Recognition of a cysteine-rich CPCC domain by an antibody Fv

The target is a cysteine-rich CPCC domain-containing protein from Bacillota, and the sequence used may represent one domain of it. Its site spreads across loops, short strands and helices, where exposed aromatic rings lie among acidic side chains.

Target sequence: MKYTCPCCGYKTLDEKPPGTYDICEICFWEDDGYQYEHPDEDGANYVSFREAQQNFKKFGAKGEKSLQYVRKPNKSDIKGPNWKPLE

Starting Fv: VH: QVQLQQSGPRLVRPSQTLSLTCAISGDSVSNTHSLWSWIRQSPSRGLEWLGRTQYYSKWHNDYAVSVKSRITVNPDTSRNQFTLQLNSVTPEDTALYYCARAYKEDGTPPGGFDYWGQGTLVTVSS VL: QSALTQPASVSGSPGQSITISCTGTSSDAKYINFVSWYQQHPDKAPKVLLYEVSKRASGVSSRFSGSKSGNTASLTISGLQAEDQADYHCSSLGSGFRYVFGGGTKLTVL

A model of the two together, with the target as the first chain:
């Protein structure tokens, strides 16, 4: 059973976020519960939660330093039906 | 050059708490790029990661599912060390216990365990 | 949940190259990108050789190299020497950022 990544919205996580520290294979977001609750602050990820979402939309990863570790979503990847980006 | 020095008792009775200490020199337990772990080794299980503590804005702990109900890993910034407490031990907890550091750069996965303590053989027996 | 599988033993002669495999399940593609390798001599703590599949730790000989293909990472030791006789372990990051280790491989140098 896969859970929705808070950053990219794809069901990639093995445990239910937030706060699992699981890593999304699509965007490389590490599920830091502090950053989930404080979306404009740094934490386990170099970039904030809000910036990570913007970066994913722009170039497909939470941040540029993580580009070599990500993969593009494909036809078998499923978006969480209730996921919405931060405002 | 980072060094990890372990201490603690080598014999623990069943149902008691196993408690070990790892003193750090050459790094800080609160270094935001360092993940501080306990790992044990036995003939039947091989190497087994137990849990870690890490500081990034606040303290974060995570534990292996197999021991999560019985384990605590605590940092101590004043002594620059971290401890393992494993409650309600059984003979299956007999193992060689190591503390170890993994280093993590921003935006990358953590590295391997680049520094290890000397190891403490803990026997759980009546 | 995912196990890393290593052969129990391998052997080689001085000067030869040998390869040790570390295989995850097909659903573990992210594990293969995080594989580290450790050498452990008797009565010693493990020593990291490689991390992130192929990156050598500081001070590690270029005789040690790493690669991946599919869900399998490999450690290759070239120019085998008597002191390479040791146990070799792989590890990776699993679900929840938790480490998993392979079962270990005993290398005998004949």
């Amino acid at each position: 059973m896969k859970y929705t990544c808070p950053c990219c919205g794809y069901k990639t996580l093995d445990e239910k976020p937030p706060g699992t520290y699981d890593i999304c294979e699509i965007c490389f977001w590490e599920d830091d519960g502090y950053q989930y609750e404080h979306p404009d602050e740094d934490g386990a990820n170099y970039v904030s939660f809000r910036e990570a979402q913007q970066n994913f939309k722009k170039f497909g990863a939470k941040g540029e330093k993580s580009l070599q570790y990500v993969r593009k979503p494909n036809k078998s990847d499923i978006k969480g039906p209730n996921w919405k980006p931060l405002e | 050059q980072v060094q990890l020095q372990q201490s603690g008792p080598r014999l623990v009775r069943p149902s008691q708490t196993l408690s070990l200490t790892c003193a750090i020199s050459g790094d800080s337990v609160s270094n935001t790029h360092s993940l501080w772990s306990w790992i044990r080794q036995s003939p039947s299980r091989g190497l087994e990661w137990l849990g870690r503590t890490q500081y990034y804005s606040k303290w974060h702990n995570d534990y292996a599912v197999s021991v999560k109900s019985r384990i605590t890993v605590n940092p101590d910034t004043s002594r620059n060390q971290f401890t393992l407490q494993l409650n309600s031990v059984t003979p299956e907890d007999t193992a060689l216990y190591y503390c170890a550091r993994a280093y993590k750069e921003d935006g990358t996965p953590p590295g391997g365990f680049d520094y290890w303590g000397q190891g403490t053989l803990v026997t759980v027996s009546s | 949940q995912s196990a890393l599988t290593q052969p129990a033993s391998v052997s080689g002669s001085p000067g030869q190259s040998i390869t040790i495999s570390c295989t995850g399940t097909s659903s573990d593609a992210k594990y293969i990108n995080f594989v580290s390798w450790y050498q452990q001599h008797p009565d010693k703590a493990p020593k990291v050789l490689l991390y992130e599949v192929s990156k050598r730790a500081s001070g590690v000989s270029s005789r040690f190299s790493g690669s991946k293909s599919g869900n399998t990472a490999s450690l290759t030791i070239s120019g085998l020497q008597a002191e390479d006789q040791a146990d070799y372990h792989c590890s990776s990051l699993g679900s929840g950022f938790r480490y998993v280790f392979g079962g270990g491989t005993k290398l005998t140098v004949l």

Binder residues carry the prefix HC for the heavy chain or LC for the light chain, and residues without either belong to the target. Numbering is sequential along each chain, not by an antibody scheme. All structures and outcomes here come from computational prediction, not from experiment. Each trial alters the best design so far, called the parent, and is compared with it.

Under the first trial's changes, HC Y56N + HC K104I, predicted affinity falls steeply. In the parent, HC Y56 in CDR-H2 lies against target G43 and A44, while HC K104 in CDR-H3 forms a salt bridge with E30 and a hydrogen bond to the A44 backbone. Asparagine offers much less surface than tyrosine, and isoleucine can make neither polar interaction. The variant cannot be placed reliably on the target, and the loss cannot be assigned to one change.

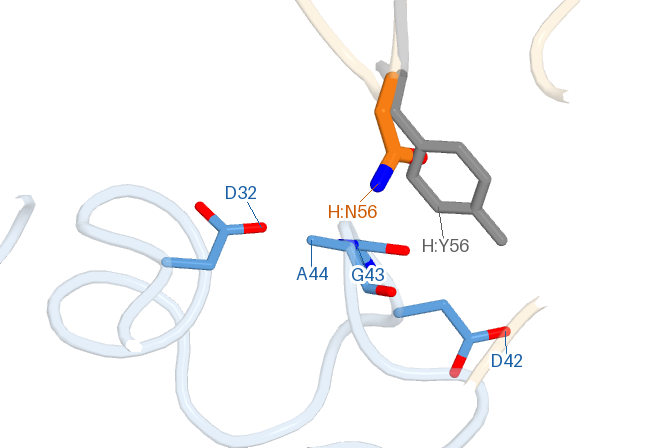
HC Y56N, laid onto the parent's pose near target D32, D42, G43 and A44, with the old side chain gray, the new one orange and target residues blue. In every panel, a dashed line is a polar contact in that particular model; the discussion ignores those that don't recur across predictions.

Here HC G107D, in CDR-H3, is examined, and modelled binding is diminished by it. The backbone hydrogen bond to target S66 survives and the aspartate meets K62, while HC H60 loses its contact with Y21. An acid beside a lysine looks attractive, but any benefit may be outweighed by the cost of fitting a polar side chain where glycine had none.

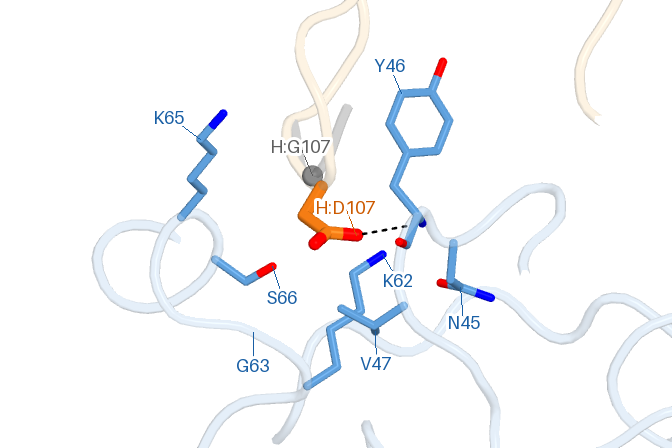
HC G107D among target residues including Y46, K62, K65 and S66.

With LC S54N + LC F97T, the prediction is that the Fv binds the target better. LC position 54, in CDR-L2, has no lasting contact before or after. In CDR-L3, LC F97 touches target Y21, I23 and E30, whereas threonine touches only I23. A small polar residue may fit more easily beside the charged E30 than a phenyl ring does, although neither change is tested alone. Both are carried forward.

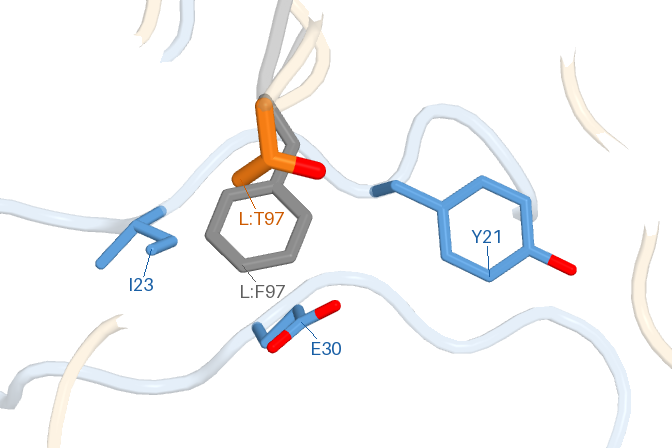
LC F97T beside target Y21, I23 and E30.

If we introduce HC F113L, what we see is tighter predicted binding. This residue lies at the base of CDR-H3, and neither side chain makes steady contact with the target. Elsewhere, HC Y56 gains a contact with target Y34. The effect is presumably indirect, perhaps through repacking beneath the binding loops. The leucine joins the parent.

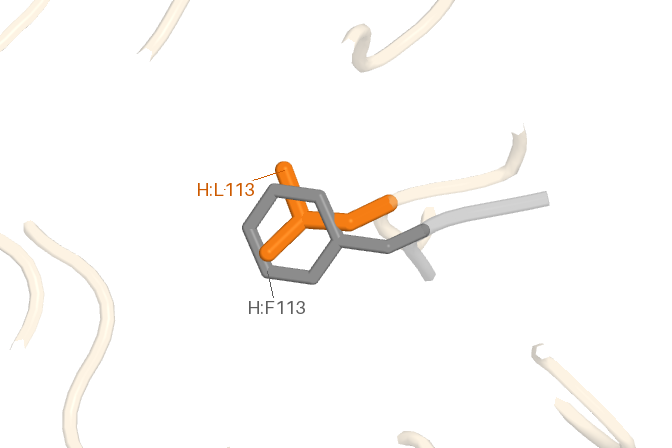
HC F113L, with no target residue near enough to draw.

Carrying HC P109N + LC T97A, the binder is severely impaired in modelled binding relative to the parent. HC P109 in CDR-H3 rests on target F28; asparagine keeps that contact and adds I23, but lacks the ring that restrains the backbone. LC T97, which in this parent hydrogen-bonds to the Y21 backbone, loses that bond as alanine and retains only its contact with I23. A looser loop, a polar amide on a hydrophobic patch or the missing hydroxyl could each contribute.

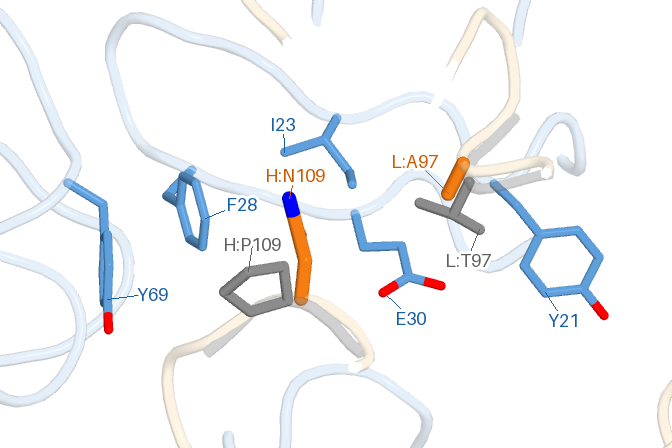
HC P109N + LC T97A with target Y21, I23, F28, E30 and Y69.

Variant HC T32S, assessed against the target, shows essentially no change in predicted affinity. This CDR-H1 position loses its backbone hydrogen bond to target Y46, and LC T97 shifts from I23 to Y21. The bond appears to contribute little on balance. With nothing gained, the parent keeps threonine.

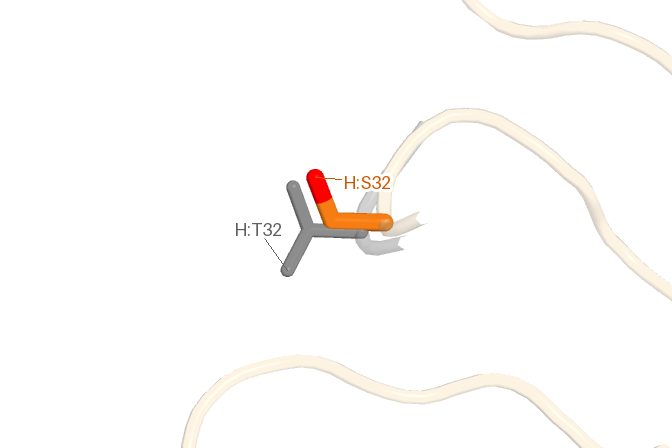
HC T32S, with no target residue within drawing range.

Under LC F34Y, computed affinity hardly moves. The CDR-L1 phenylalanine lies against target F28 and Y69, and tyrosine keeps only F28. The added hydroxyl finds no partner on the target, which suggests that the ring common to both residues does the useful work. Phenylalanine stays.

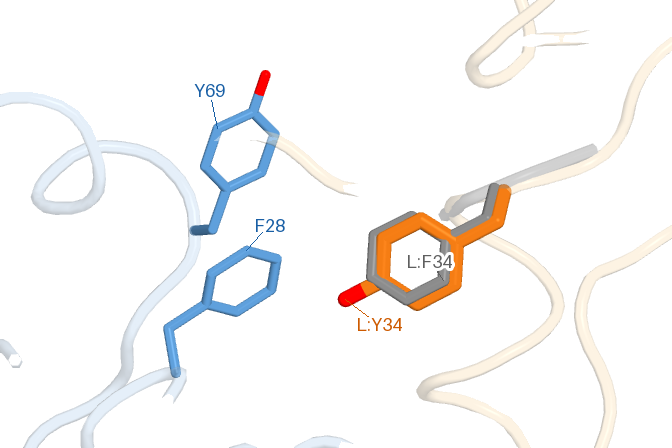
LC F34Y beside target F28 and Y69.

Next LC G96Y is examined, and predicted binding is weakened by it. The CDR-L3 glycine uses its backbone to hydrogen-bond with target D22. Tyrosine instead lies against E15 and T20 and pairs its backbone with that of T20. Across the interface, HC H33 loses Y46, and HC Y56 loses D32 and Y34. The new local contacts seem to come at the price of unseating the heavy chain.

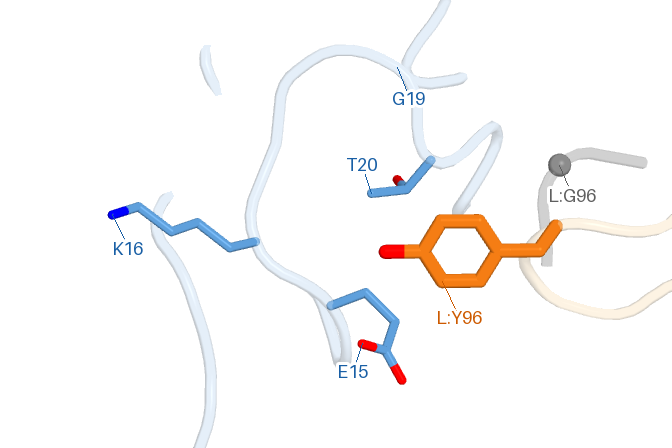
LC G96Y, with the parent laid onto the new pose, near target E15, K16, G19 and T20.

As for the HC G107N variant, it is predicted to bind the target less well. Asparagine preserves the backbone bond to target S66, adds a hydrogen bond to the N45 backbone, and touches K62 and K65. These added contacts do not explain the decline. Since neutral asparagine and charged aspartate both fare worse, the position probably depends on glycine's small size or backbone freedom.

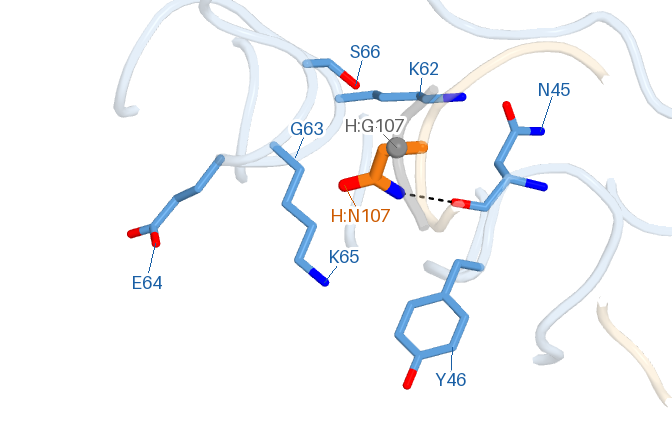
HC G107N among target residues including N45, K62, K65 and S66.

If we introduce HC S57Y + LC E52M, we see much looser binding in the model. HC position 57, in CDR-H2, touches target Y34 as either residue, but its neighbour HC Y56 loses Y34 along with its packing and hydrogen bond at D32. In CDR-L2, methionine still lies against Y69 but cannot replace the glutamate's hydrogen bond to it. New contacts, including those of HC H60 with Y21, do not compensate. Crowding in CDR-H2 and the lost polar bond are both plausible causes.

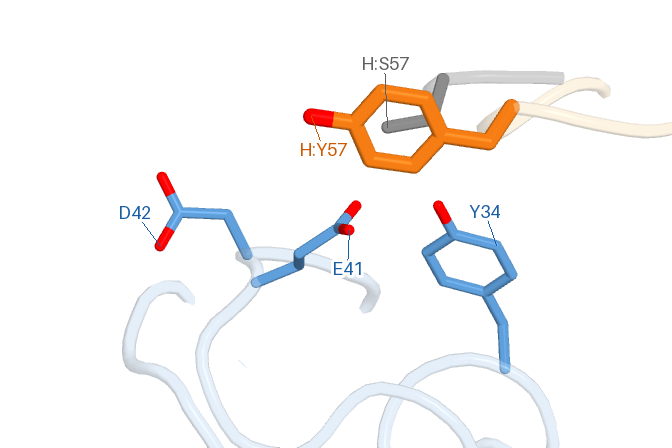
HC S57Y near target Y34, E41 and D42.

Carrying LC G96S, the binder is expected to bind far more weakly than the parent. Serine hydrogen-bonds to target E15 and the T20 backbone, but the bond to D22 disappears, as do those from LC K30 to the T12 backbone and from LC T97 to the Y21 backbone. Small serine does even more harm than tyrosine, so bulk alone is a poor explanation. More likely the loop needs a conformation that glycine adopts most easily.

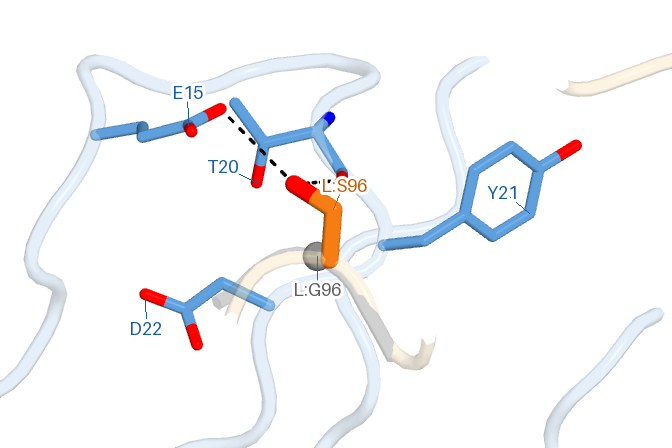
LC G96S with target E15, T20, Y21 and D22.

Variant HC S57W + HC D106F shows a large loss in computed affinity. Tryptophan gives up the serine's contact with target Y34 and only grazes D42. In CDR-H3, HC D106 lies against Y46 and forms a salt bridge with K65, whereas phenylalanine has no charge and merely brushes G43, A44 and Y46. HC T32 and HC H33 also release Y46, while HC G107 finds new backbone bonds. The interface appears to rearrange around the large rings, though their separate effects are unknown.

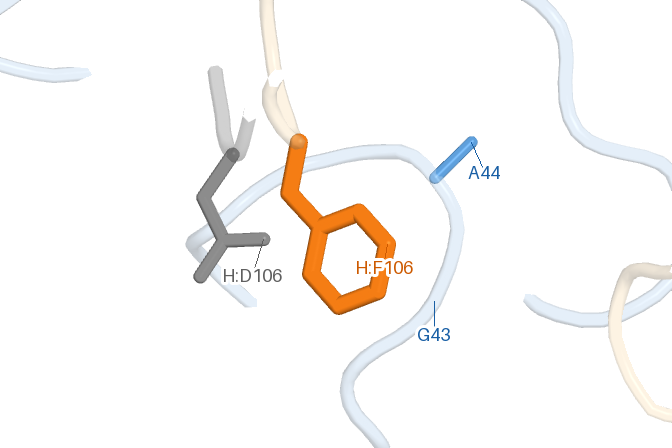
HC D106F, with the parent laid onto the new pose, near target G43 and A44.

Under LC K30H, predicted affinity stays about level. The CDR-L1 lysine forms salt bridges with target D14 and D22, hydrogen-bonds to the T12 and I23 backbones and touches E25, but also sits near the like charge of K2. Histidine engages only E25, through packing and a hydrogen bond, while LC S95 picks up a bond to D22. These new bonds and relief from repulsion may offset the lost salt bridges. The parent retains lysine.

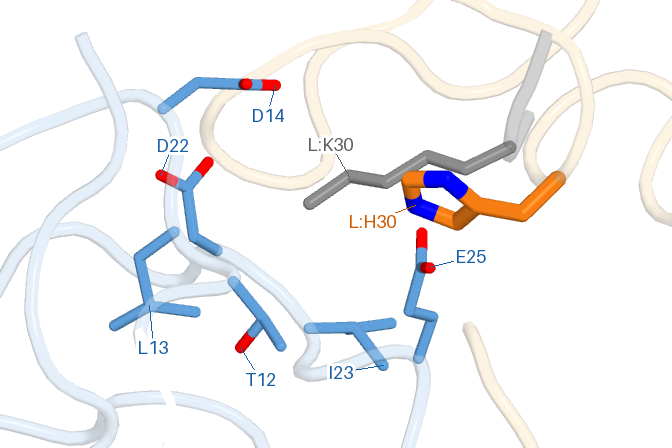
LC K30H among target residues including T12, D14, D22, I23 and E25.

Here HC K58F + LC R98H is examined, and modelled binding is greatly diminished. HC position 58, in CDR-H2, contacts target Y34 before and after, although HC Y56 loses its own contact with that ring. LC R98 in CDR-L3 forms a salt bridge with E15, whereas the shorter, mostly neutral histidine has no stable partner. The broken ion pair is a reasonable suspect, but the phenylalanine may share the blame.

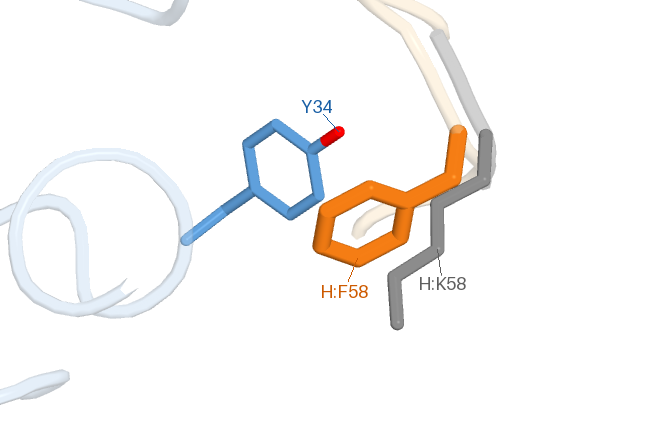
HC K58F beside target Y34.

For the HC H60Y variant, the prediction is poorer binding. In this parent the CDR-H2 histidine touches target Y34, and tyrosine extends to Y21 and D32 as well. Meanwhile HC Y56 loses its hydrogen bond to D32, and HC T32 and HC H33 lose Y46. The larger ring seems to win its contacts by displacing more useful ones.

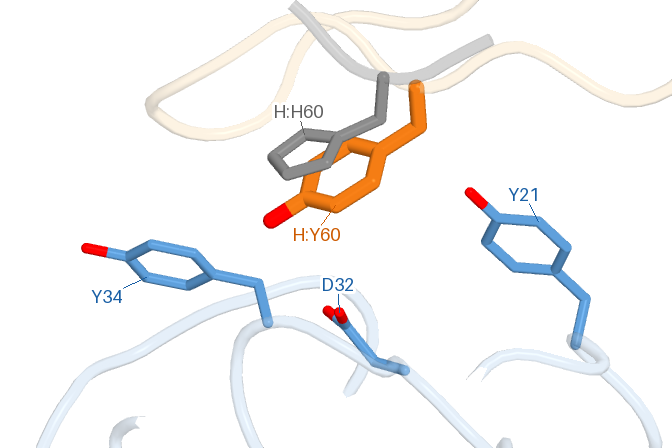
HC H60Y with target Y21, D32 and Y34.

If we introduce HC D106E, predicted binding holds steady. Glutamate reproduces the aspartate's packing against target Y46 and K65 and its salt bridge with K65. An extra methylene is apparently tolerated when the carboxylate still reaches its flexible lysine partner. The change is not adopted.

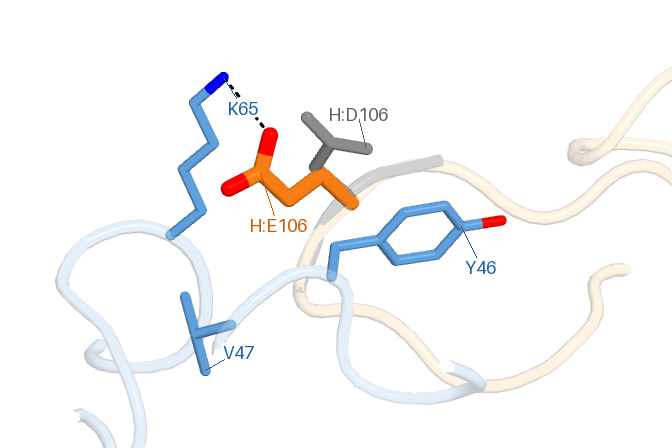
HC D106E beside target Y46, V47 and K65.

Variant LC G94M, assessed against the target, shows a gain in predicted affinity. Neither residue at this CDR-L3 position makes a persistent target contact. Nearby, however, LC G96 gains a backbone-to-backbone hydrogen bond with target Y21, and LC T97 trades its bond to that backbone and its I23 contact for packing against Y21. HC Q54 also gains a hydrogen bond to Y46. Methionine may settle the loop into a more suitable shape, and it is kept.

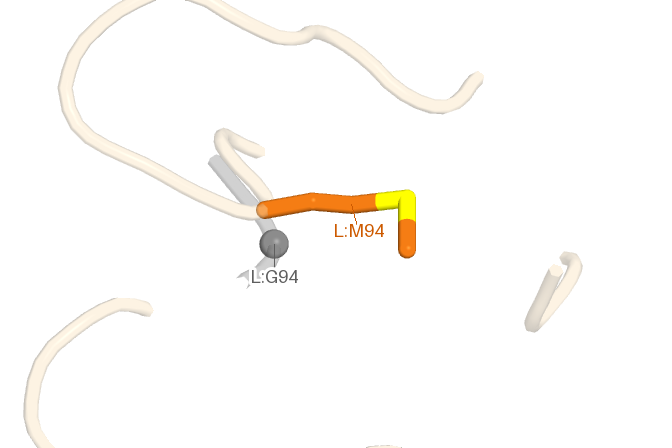
LC G94M, with no target residue close enough to show.

The best design overall carries HC F113L + LC S54N + LC G94M + LC F97T. It is predicted to bind far better than the starting Fv, and its interface is modelled with confidence.

Final Fv: VH: QVQLQQSGPRLVRPSQTLSLTCAISGDSVSNTHSLWSWIRQSPSRGLEWLGRTQYYSKWHNDYAVSVKSRITVNPDTSRNQFTLQLNSVTPEDTALYYCARAYKEDGTPPGGLDYWGQGTLVTVSS VL: QSALTQPASVSGSPGQSITISCTGTSSDAKYINFVSWYQQHPDKAPKVLLYEVNKRASGVSSRFSGSKSGNTASLTISGLQAEDQADYHCSSLMSGTRYVFGGGTKLTVL

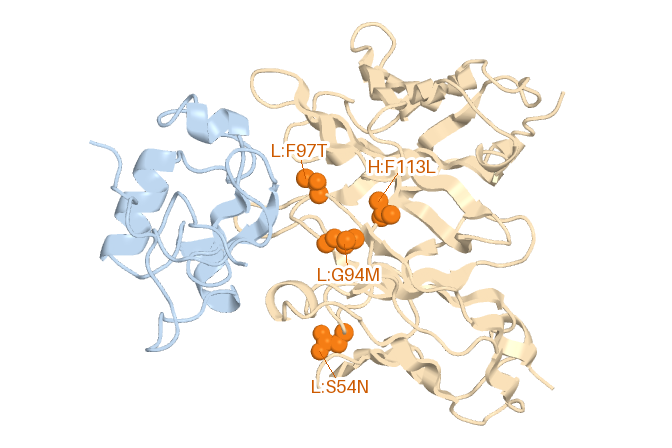
The final complex, with the target pale blue, the binder pale orange and the side chains that differ from the start as orange spheres.

The predictions favor a binder that pairs the target's charges and covers its exposed rings. In the final model, HC K104 meets E30, LC R98 meets E15, and HC D106 meets K65, where glutamate serves about as well. LC K30 pairs with D22, though histidine is tolerated there. HC Y56 spans D32, Y34, G43 and A44, while HC H33 and HC Q54 engage Y46. HC P109 and an aromatic ring at LC position 34 cover F28, and LC E52 hydrogen-bonds to Y69. Several of these residues are changed only in pairs or not at all, so their individual weights remain uncertain.

The clearest predicted preferences are for glycine at HC position 107 and LC position 96, and for leucine at HC position 113 and methionine at LC position 94, both behind the contact surface. Threonine at LC position 97 is favored in company with asparagine at LC position 54. The predictions disfavor a larger ring at HC position 60, and also variants that combine a bulky aromatic at HC position 57 or 58 with the loss of a charged partner. On this site, added contacts are a poor guide to predicted affinity, especially when they disturb those the loops already make.